Substitutions in a nanobody designed against a Sulfitobacter PAS domain protein

The target is a PAS domain-containing protein from Sulfitobacter: MYEHPKDPQNIVKLNDFHAHHSFSAIAQVEAYWEGLRQDRLLPKRSDIDPRGIEAALEYAFILERVAPGVARMRIAGSHLSDLMGMEVRGMPITAFLSTESRRRFSDTLEELFSTPAVGTLALRNETGAAEGRMVLLPLKSDMGDVTRMLGCFVTKGDIAADPCRFNIEDIQVRPLMAQQPVFDRAPQPPVADAPKAQRPVRQQCTDGGSVPYLRLVKSDS

The starting nanobody, numbered sequentially rather than by an antibody scheme: QVQLVESGGGLVQAGGSLRLSCAASGRTFDDYAMGWFRRAPGKEREFVATIIPSGRSTFYTDSVKGRFTISRDHAKNTVSLQMNSLRPEDTAVYYCAASEENLFAYRPRWMDYWGQGTRVTVSA

Predicted starting complex, target first:
Amino acid sequence: MYEHPKDPQNIVKLNDFHAHHSFSAIAQVEAYWEGLRQDRLLPKRSDIDPRGIEAALEYAFILERVAPGVARMRIAGSHLSDLMGMEVRGMPITAFLSTESRRRFSDTLEELFSTPAVGTLALRNETGAAEGRMVLLPLKSDMGDVTRMLGCFVTKGDIAADPCRFNIEDIQVRPLMAQQPVFDRAPQPPVADAPKAQRPVRQQCTDGGSVPYLRLVKSDS
Amino acid sequence: QVQLVESGGGLVQAGGSLRLSCAASGRTFDDYAMGWFRRAPGKEREFVATIIPSGRSTFYTDSVKGRFTISRDHAKNTVSLQMNSLRPEDTAVYYCAASEENLFAYRPRWMDYWGQGTRVTVSA
Repeated sequence: MYEHPKDPQNIVKLNDFHAHHSFSAIAQVEAYWEGLRQDRLLPKRSDIDPRGIEAALEYAFILERVAPGVARMRIAGSHLSDLMGMEVRGMPITAFLSTESRRRFSDTLEELFSTPAVGTLALRNETGAAEGRMVLLPLKSDMGDVTRMLGCFVTKGDIAADPCRFNIEDIQVRPLMAQQPVFDRAPQPPVADAPKAQRPVRQQCTDGGSVPYLRLVKSDS
Repeated sequence: QVQLVESGGGLVQAGGSLRLSCAASGRTFDDYAMGWFRRAPGKEREFVATIIPSGRSTFYTDSVKGRFTISRDHAKNTVSLQMNSLRPEDTAVYYCAASEENLFAYRPRWMDYWGQGTRVTVSA
């Protein structure tokens, strides 16, 4: 018998998740982040290259810690807006959680920032018809503190109309250690052109860049 | 706290070239995604080009690919847009912009700081 891998479905990553195709974005974002940090404790938020997670971009988001256990979305892919049926910029990430799960999620968030640590969550919507996976990956801010986070949130199954909220089925926390020499460099992103400016959700300086930690300084002249 | 000042606009014949420059002030220039956006008369602001902090990735709207090149110089705190093979439809006010987030830096809504704009007119 030759040991040649004949079928991509035999890849170890598939076995780890009983992988549904929709959850592969979680693995890609986590692998990208891990490759990016290399031997550092964690990467800077400015190190993130959209080409490195292009296939997962619609599921990705950036959090900013605004208080202990409280983080707001600075920016988020369209999947998150679709789940809420509205723009999610500035919204606390806990808006996606059921009332019962909110405290546990907030305590986990603070642990991920302060340790620092990677968080992996298994989620299910309140009807039980949709399953979700979320990964939360800490980043250094420009000030060097651990107050930003790269996240990826993927769902599978039937999402009802109305804002969808999730219960926590499982949380795994993986504390970080500064020396991870397994990777020599960040994964190579595919070459991709910038998307056309096709979504008017981002207008000129007259749009809603009024989130407290963001500034939109604009002149039409 | 970032201030952006564009320069290099002007009048040019179709087929000609122009180089826009944006001088940034602030200690965090190295960490920002930088971009160029434009507003043609009677139209909304549209994305032209962005470059991430590392400079390794650049993004362009389809109508300028192969003609425009964005670059940044961290030592001079500048971002530039080399515009070649200009067409009358490139006529617009061009704005420099900066964002603290790289993921969607091609959307005006996600830009944190804006310059005042520099006018480019391309005559037939």

Every structure and outcome here is a computed prediction, not a measurement from an assay.

The first design changes threonine 58 to glutamate in CDR2 and arginine 109 to threonine in CDR3. Predicted binding remains comparable, so the starting nanobody stays the parent, the best design so far. Although the pose shifts, both positions keep their backbone hydrogen bonds, 58 to target Arg51 and 109 to target Arg89. Bonds made through the backbone can survive a change of side chain, which may explain the tolerance.

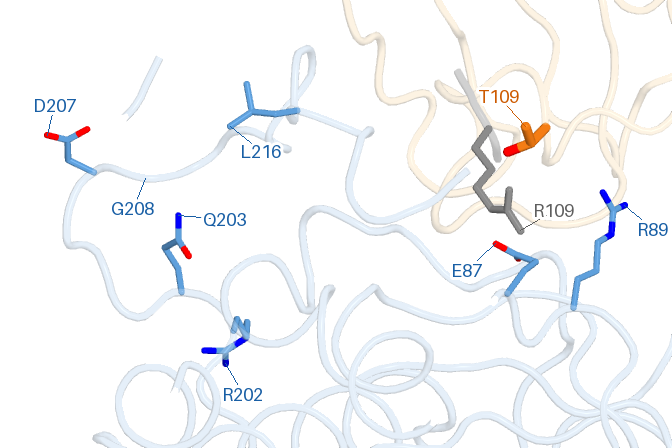
Arginine 109 to threonine near target Glu87 and Arg89, with the old side chain gray, the new one orange and target residues blue. Each close-up shows one of several predicted models, with close polar atoms joined by dashes; some don't hold up in repeat predictions, and the text doesn't count them.

Isoleucine 52 to valine, in CDR2, is modeled next and appears to impair binding. The parent's Ile52 rests against target Asp49. Valine is one carbon shorter and may not fill that space, but the variant cannot be placed reliably on the target, so this is only an inference.

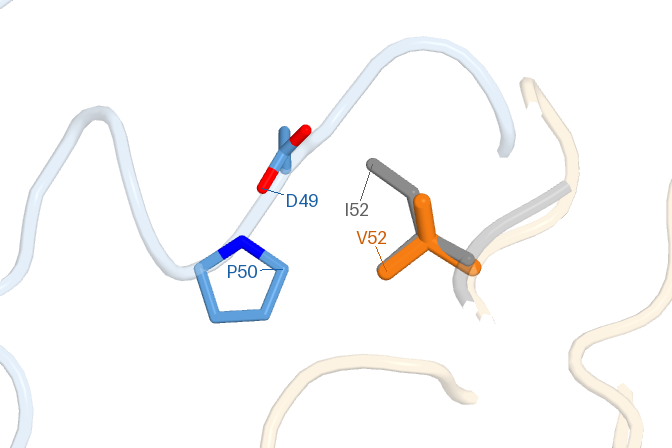
Isoleucine 52 to valine beside target Asp49 and Pro50.

The prediction for tyrosine 106 to aspartate, in CDR3, is a gain in binding. Neither the aromatic ring nor the small acid that replaces it holds a consistent contact with the target. The pose shifts, but the contacts do not explain the gain. This design becomes the parent, carrying Asp106 forward.

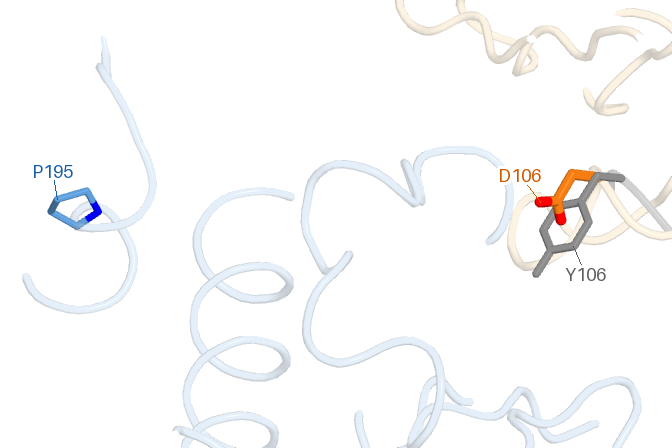
Tyrosine 106 to aspartate, shown with target Pro195.

With serine 57 to glutamate, in CDR2, predicted affinity decreases. The binder's Ser57 hydrogen bonds to target Asp49 and lies against target Arg51. Glutamate gives up both interactions and presses its negative charge toward Asp49. Replacing a hydrogen bond with two adjacent acids is a likely source of the loss.

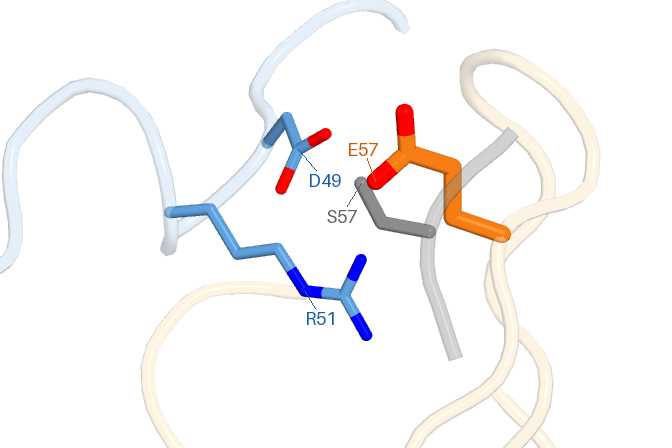
Serine 57 to glutamate beside target Asp49 and Arg51.

Set against the parent, asparagine 102 to serine in CDR3 is indistinguishable in predicted binding. The binder's Asn102 hydrogen bonds to the backbone of target Ser46 and Ile48 and touches target Pro50. Serine keeps only the bond to Ile48. In the shifted pose, binder Asp31 settles against target Ser46 and binder Glu100 against target Arg74, which may compensate. The parent keeps its asparagine.

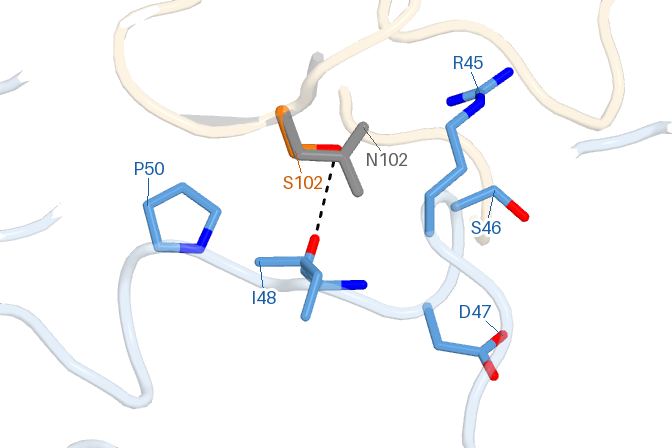
Asparagine 102 to serine among target Ser46, Ile48 and Pro50.

Predicted binding deteriorates sharply after proline 53 to leucine, in CDR2. Proline only grazes target Ser46, whereas leucine reaches target Asp47 and Asp49. Elsewhere, binder Asp31 loses its packing against target Asp142, as does binder Glu101 against target Arg74. A larger hydrocarbon side chain is probably a poor neighbor for two acids, so the added contact need not be useful.

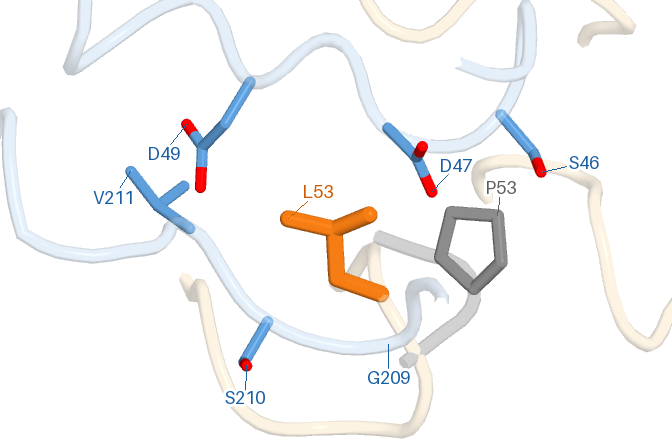
Proline 53 to leucine near target Ser46, Asp47 and Asp49, with the parent laid onto the new pose.

Modeling serine 57 to arginine suggests that it severely impairs binding. A positive charge might seem a good match for target Asp49, but the serine also touches the positively charged target Arg51. No dependable pose emerges to show what arginine does. Since glutamate also loses here, the site probably suits a small hydrogen-bonding group better than a long side chain of either charge.

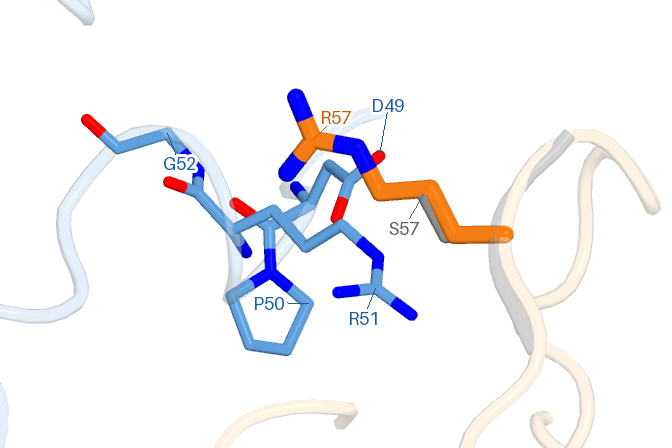
Serine 57 to arginine, laid onto the parent's pose near target Asp49, Pro50 and Arg51.

For proline 53 to alanine, the computed result is a gain in binding. Like proline, alanine only brushes target Ser46. The differences lie elsewhere: binder Asp31 now packs against that serine, and binder Glu100 takes over from Glu101 in packing against target Arg74. Removing the proline ring may let CDR2 settle without adding the bulk of leucine. Ala53 joins Asp106 in the new parent.

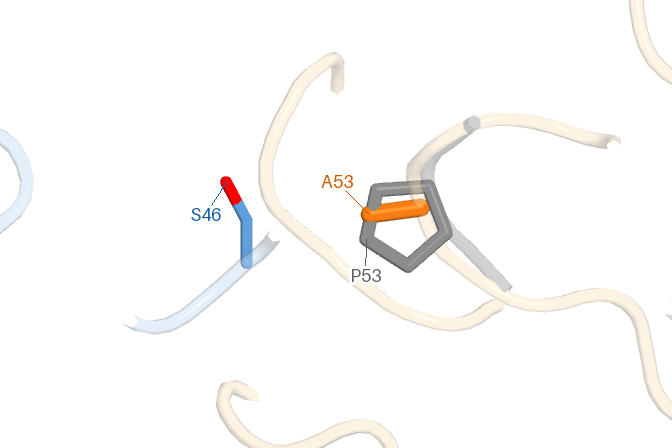
Proline 53 to alanine beside target Ser46, with the earlier binder laid onto the new pose.

The isoleucine 52 to tyrosine variant's predicted affinity falls steeply. Isoleucine sits against target Asp49, and a large aromatic ring may not fit in its place. The variant's position on the target is too uncertain to confirm that.

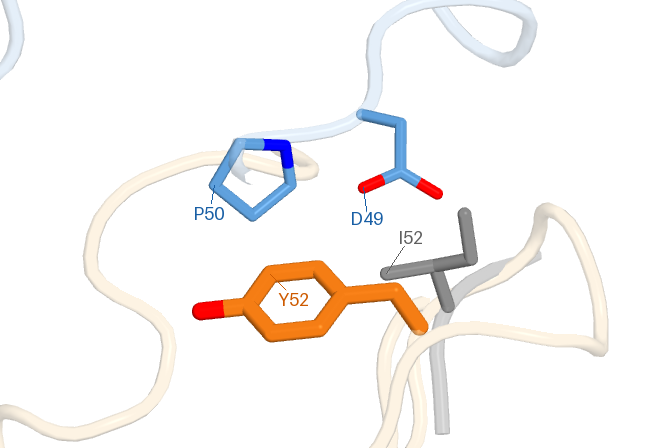
Isoleucine 52 to tyrosine beside target Asp49 and Pro50.

A design combining proline 108 to alanine with tryptophan 110 to aspartate, both in CDR3, is superior to the parent in predicted binding. Position 108 has no stable target contact before or after. The binder's Trp110 lies against target Ile75 and Arg89, while aspartate keeps only Ile75 and comes near the like charge of target Glu87. However, binder Arg107 gains a hydrogen bond to the backbone of target Ala76. The loop may sit better as a whole, though neither substitution can be credited alone. Both are carried forward.

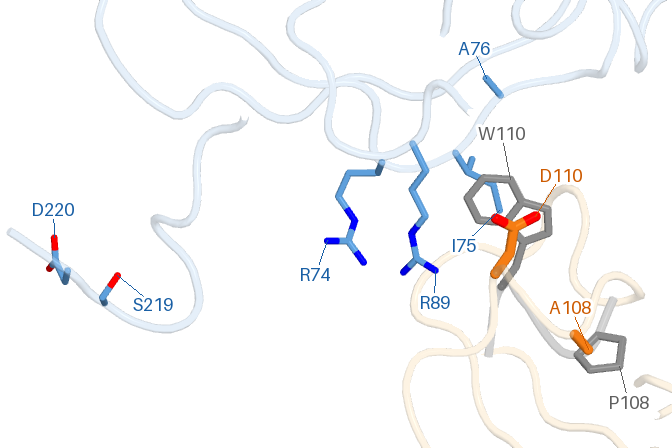
Tryptophan 110 to aspartate and proline 108 to alanine, with target Ile75, Ala76 and Arg89.

After glutamate 100 to aspartate and arginine 109 to lysine, both in CDR3, predicted binding remains comparable. Each substitution preserves charge. The binder's Asp100 still forms salt bridges with target Arg74 and Arg148, and its Lys109 still pairs with target Glu87. Both keep their backbone hydrogen bonds. As the pose shifts, binder Glu101 loses its bridge to target Arg74, while binder Asp110 moves clear of target Glu87, changes that may offset each other. The parent stands.

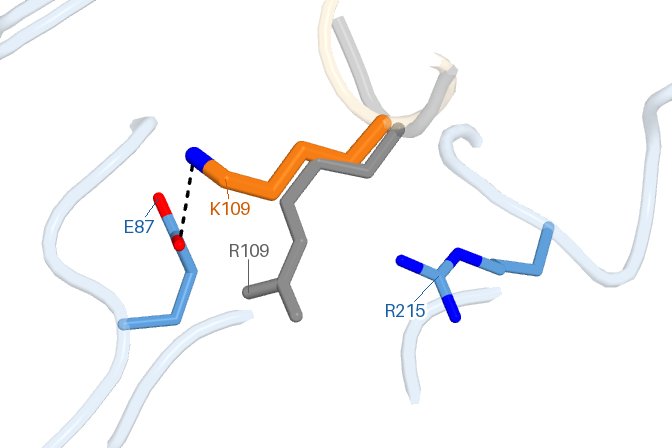
Arginine 109 to lysine near target Glu87 and Arg215, with the parent laid onto the new pose.

Tyrosine 32 to phenylalanine, in CDR1, appears to leave modeled binding unaffected. The tyrosine makes only glancing contact with target Arg45, and phenylalanine makes no consistent contact, so the hydroxyl seems dispensable. The pose shifts and binder Glu100 loses its salt bridge to target Arg148, without evident cost. The substitution is not kept.

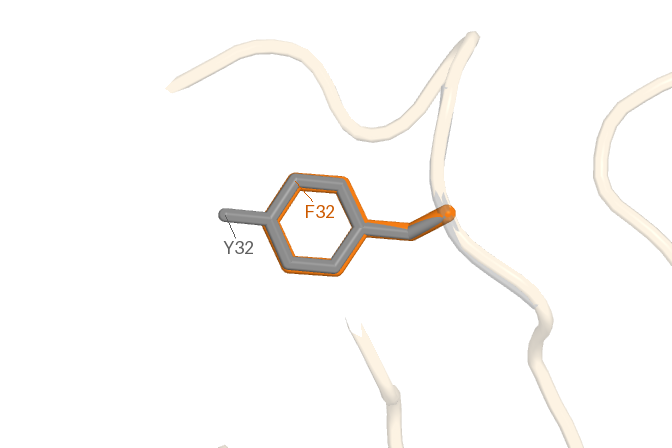
Tyrosine 32 to phenylalanine, with the parent laid onto the new pose and no target residue close enough to draw.

The prediction for isoleucine 52 to arginine together with aspartate 110 to glutamate is a large loss of binding. In the parent these positions touch target Asp49 and Ile75, respectively, but the variant gives no trustworthy pose to compare. The earlier losses at position 52 make arginine the likelier cause, although the two effects cannot be separated.

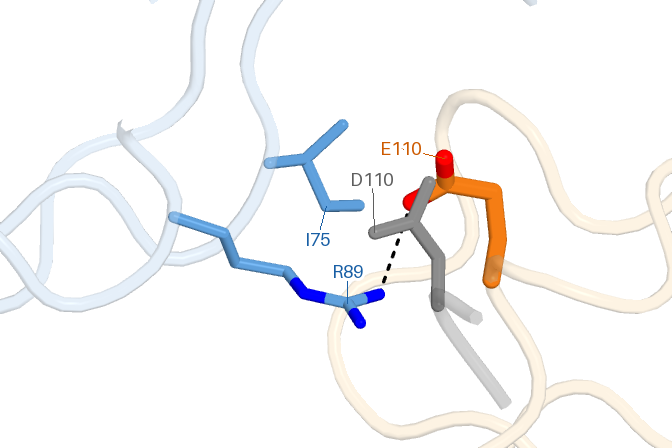
Aspartate 110 to glutamate near target Ile75 and Arg89.

When isoleucine 52 to tyrosine is made on the parent that now carries Ala108 and Asp110, predicted affinity decreases greatly. This time there is a pose to read, and it has shifted. Tyrosine leans on target Pro50 instead of Asp49, and binder Ser54 bonds to that aspartate. Among other changes, binder Asn102 loses its hydrogen bond to the backbone of target Ser46, and binder Asp31 its packing against target Asp142. The ring seems to disturb the fit well beyond its own loop.

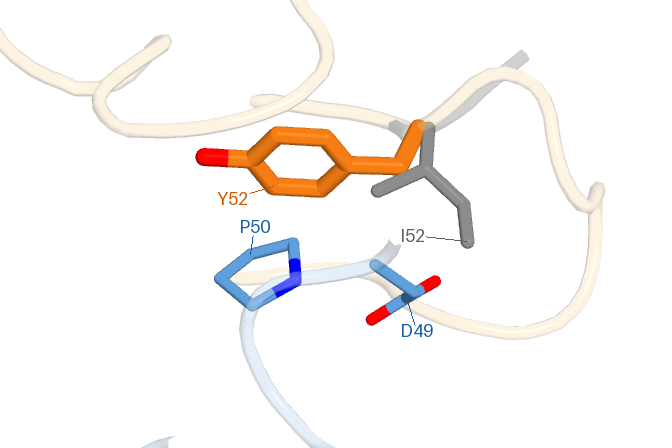
Isoleucine 52 to tyrosine near target Asp49 and Pro50, with the parent laid onto the new pose.

Compared with the parent, aspartate 110 to methionine is inferior in predicted binding. Methionine keeps the contact with target Ile75 and adds one with target Arg89, much as tryptophan does, but binder Arg107 loses its hydrogen bond to the backbone of target Ala76. That bond is absent from both the tryptophan and methionine designs, which suggests that aspartate supports a loop arrangement worth more than the extra packing. Asp110 stays.

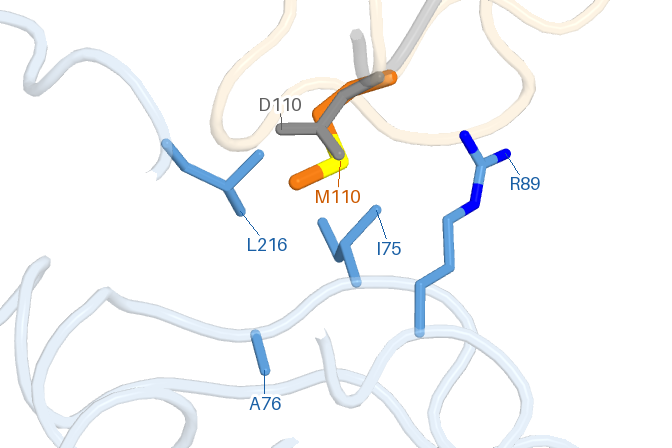
Aspartate 110 to methionine beside target Ile75, Ala76 and Arg89.

The best design overall combines proline 53 to alanine, tyrosine 106 to aspartate, proline 108 to alanine and tryptophan 110 to aspartate. It is predicted to bind far better than the starting nanobody, and its interface is modeled with confidence.

Its sequence is: QVQLVESGGGLVQAGGSLRLSCAASGRTFDDYAMGWFRRAPGKEREFVATIIASGRSTFYTDSVKGRFTISRDHAKNTVSLQMNSLRPEDTAVYYCAASEENLFADRARDMDYWGQGTRVTVSA

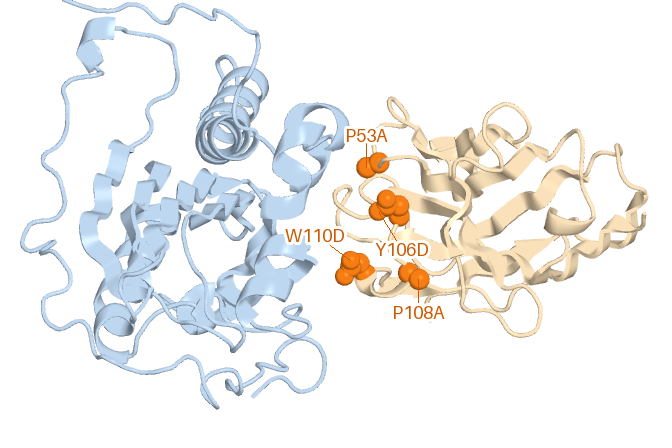
The whole final complex, with the target pale blue, the binder pale orange and the side chains that differ from the start as orange spheres.

Against this target, the predictions favor a CDR3 that supplies both acidic and hydrophobic side chains. The binder's Glu100 and Glu101 pair with target Arg74 and Arg148, and its Asp112 with target Arg74 and Arg89. Its Leu103 and Phe104, never varied here, cover a hydrophobic patch that includes target Ile48, Ile53, Leu57, Ile62 and Ile75. Binder Asn102 and Arg107 bond to the target's backbone, while Asp31 in CDR1 holds target Arg45 and Ser46. Aspartate is preferred to tyrosine at binder position 106, for reasons the contacts leave open, and to methionine at 110.

In CDR2, around target Asp49, Pro50 and Arg51, the predictions favor a close fit: isoleucine at 52, a small alanine at 53 and a hydrogen-bonding serine at 57. They disfavor shrinking or enlarging the side chain at 52, leucine at 53 and long charged residues at 57. Binder positions 32, 58, 100, 102 and 109 tolerate the substitutions tried, with no predicted gain.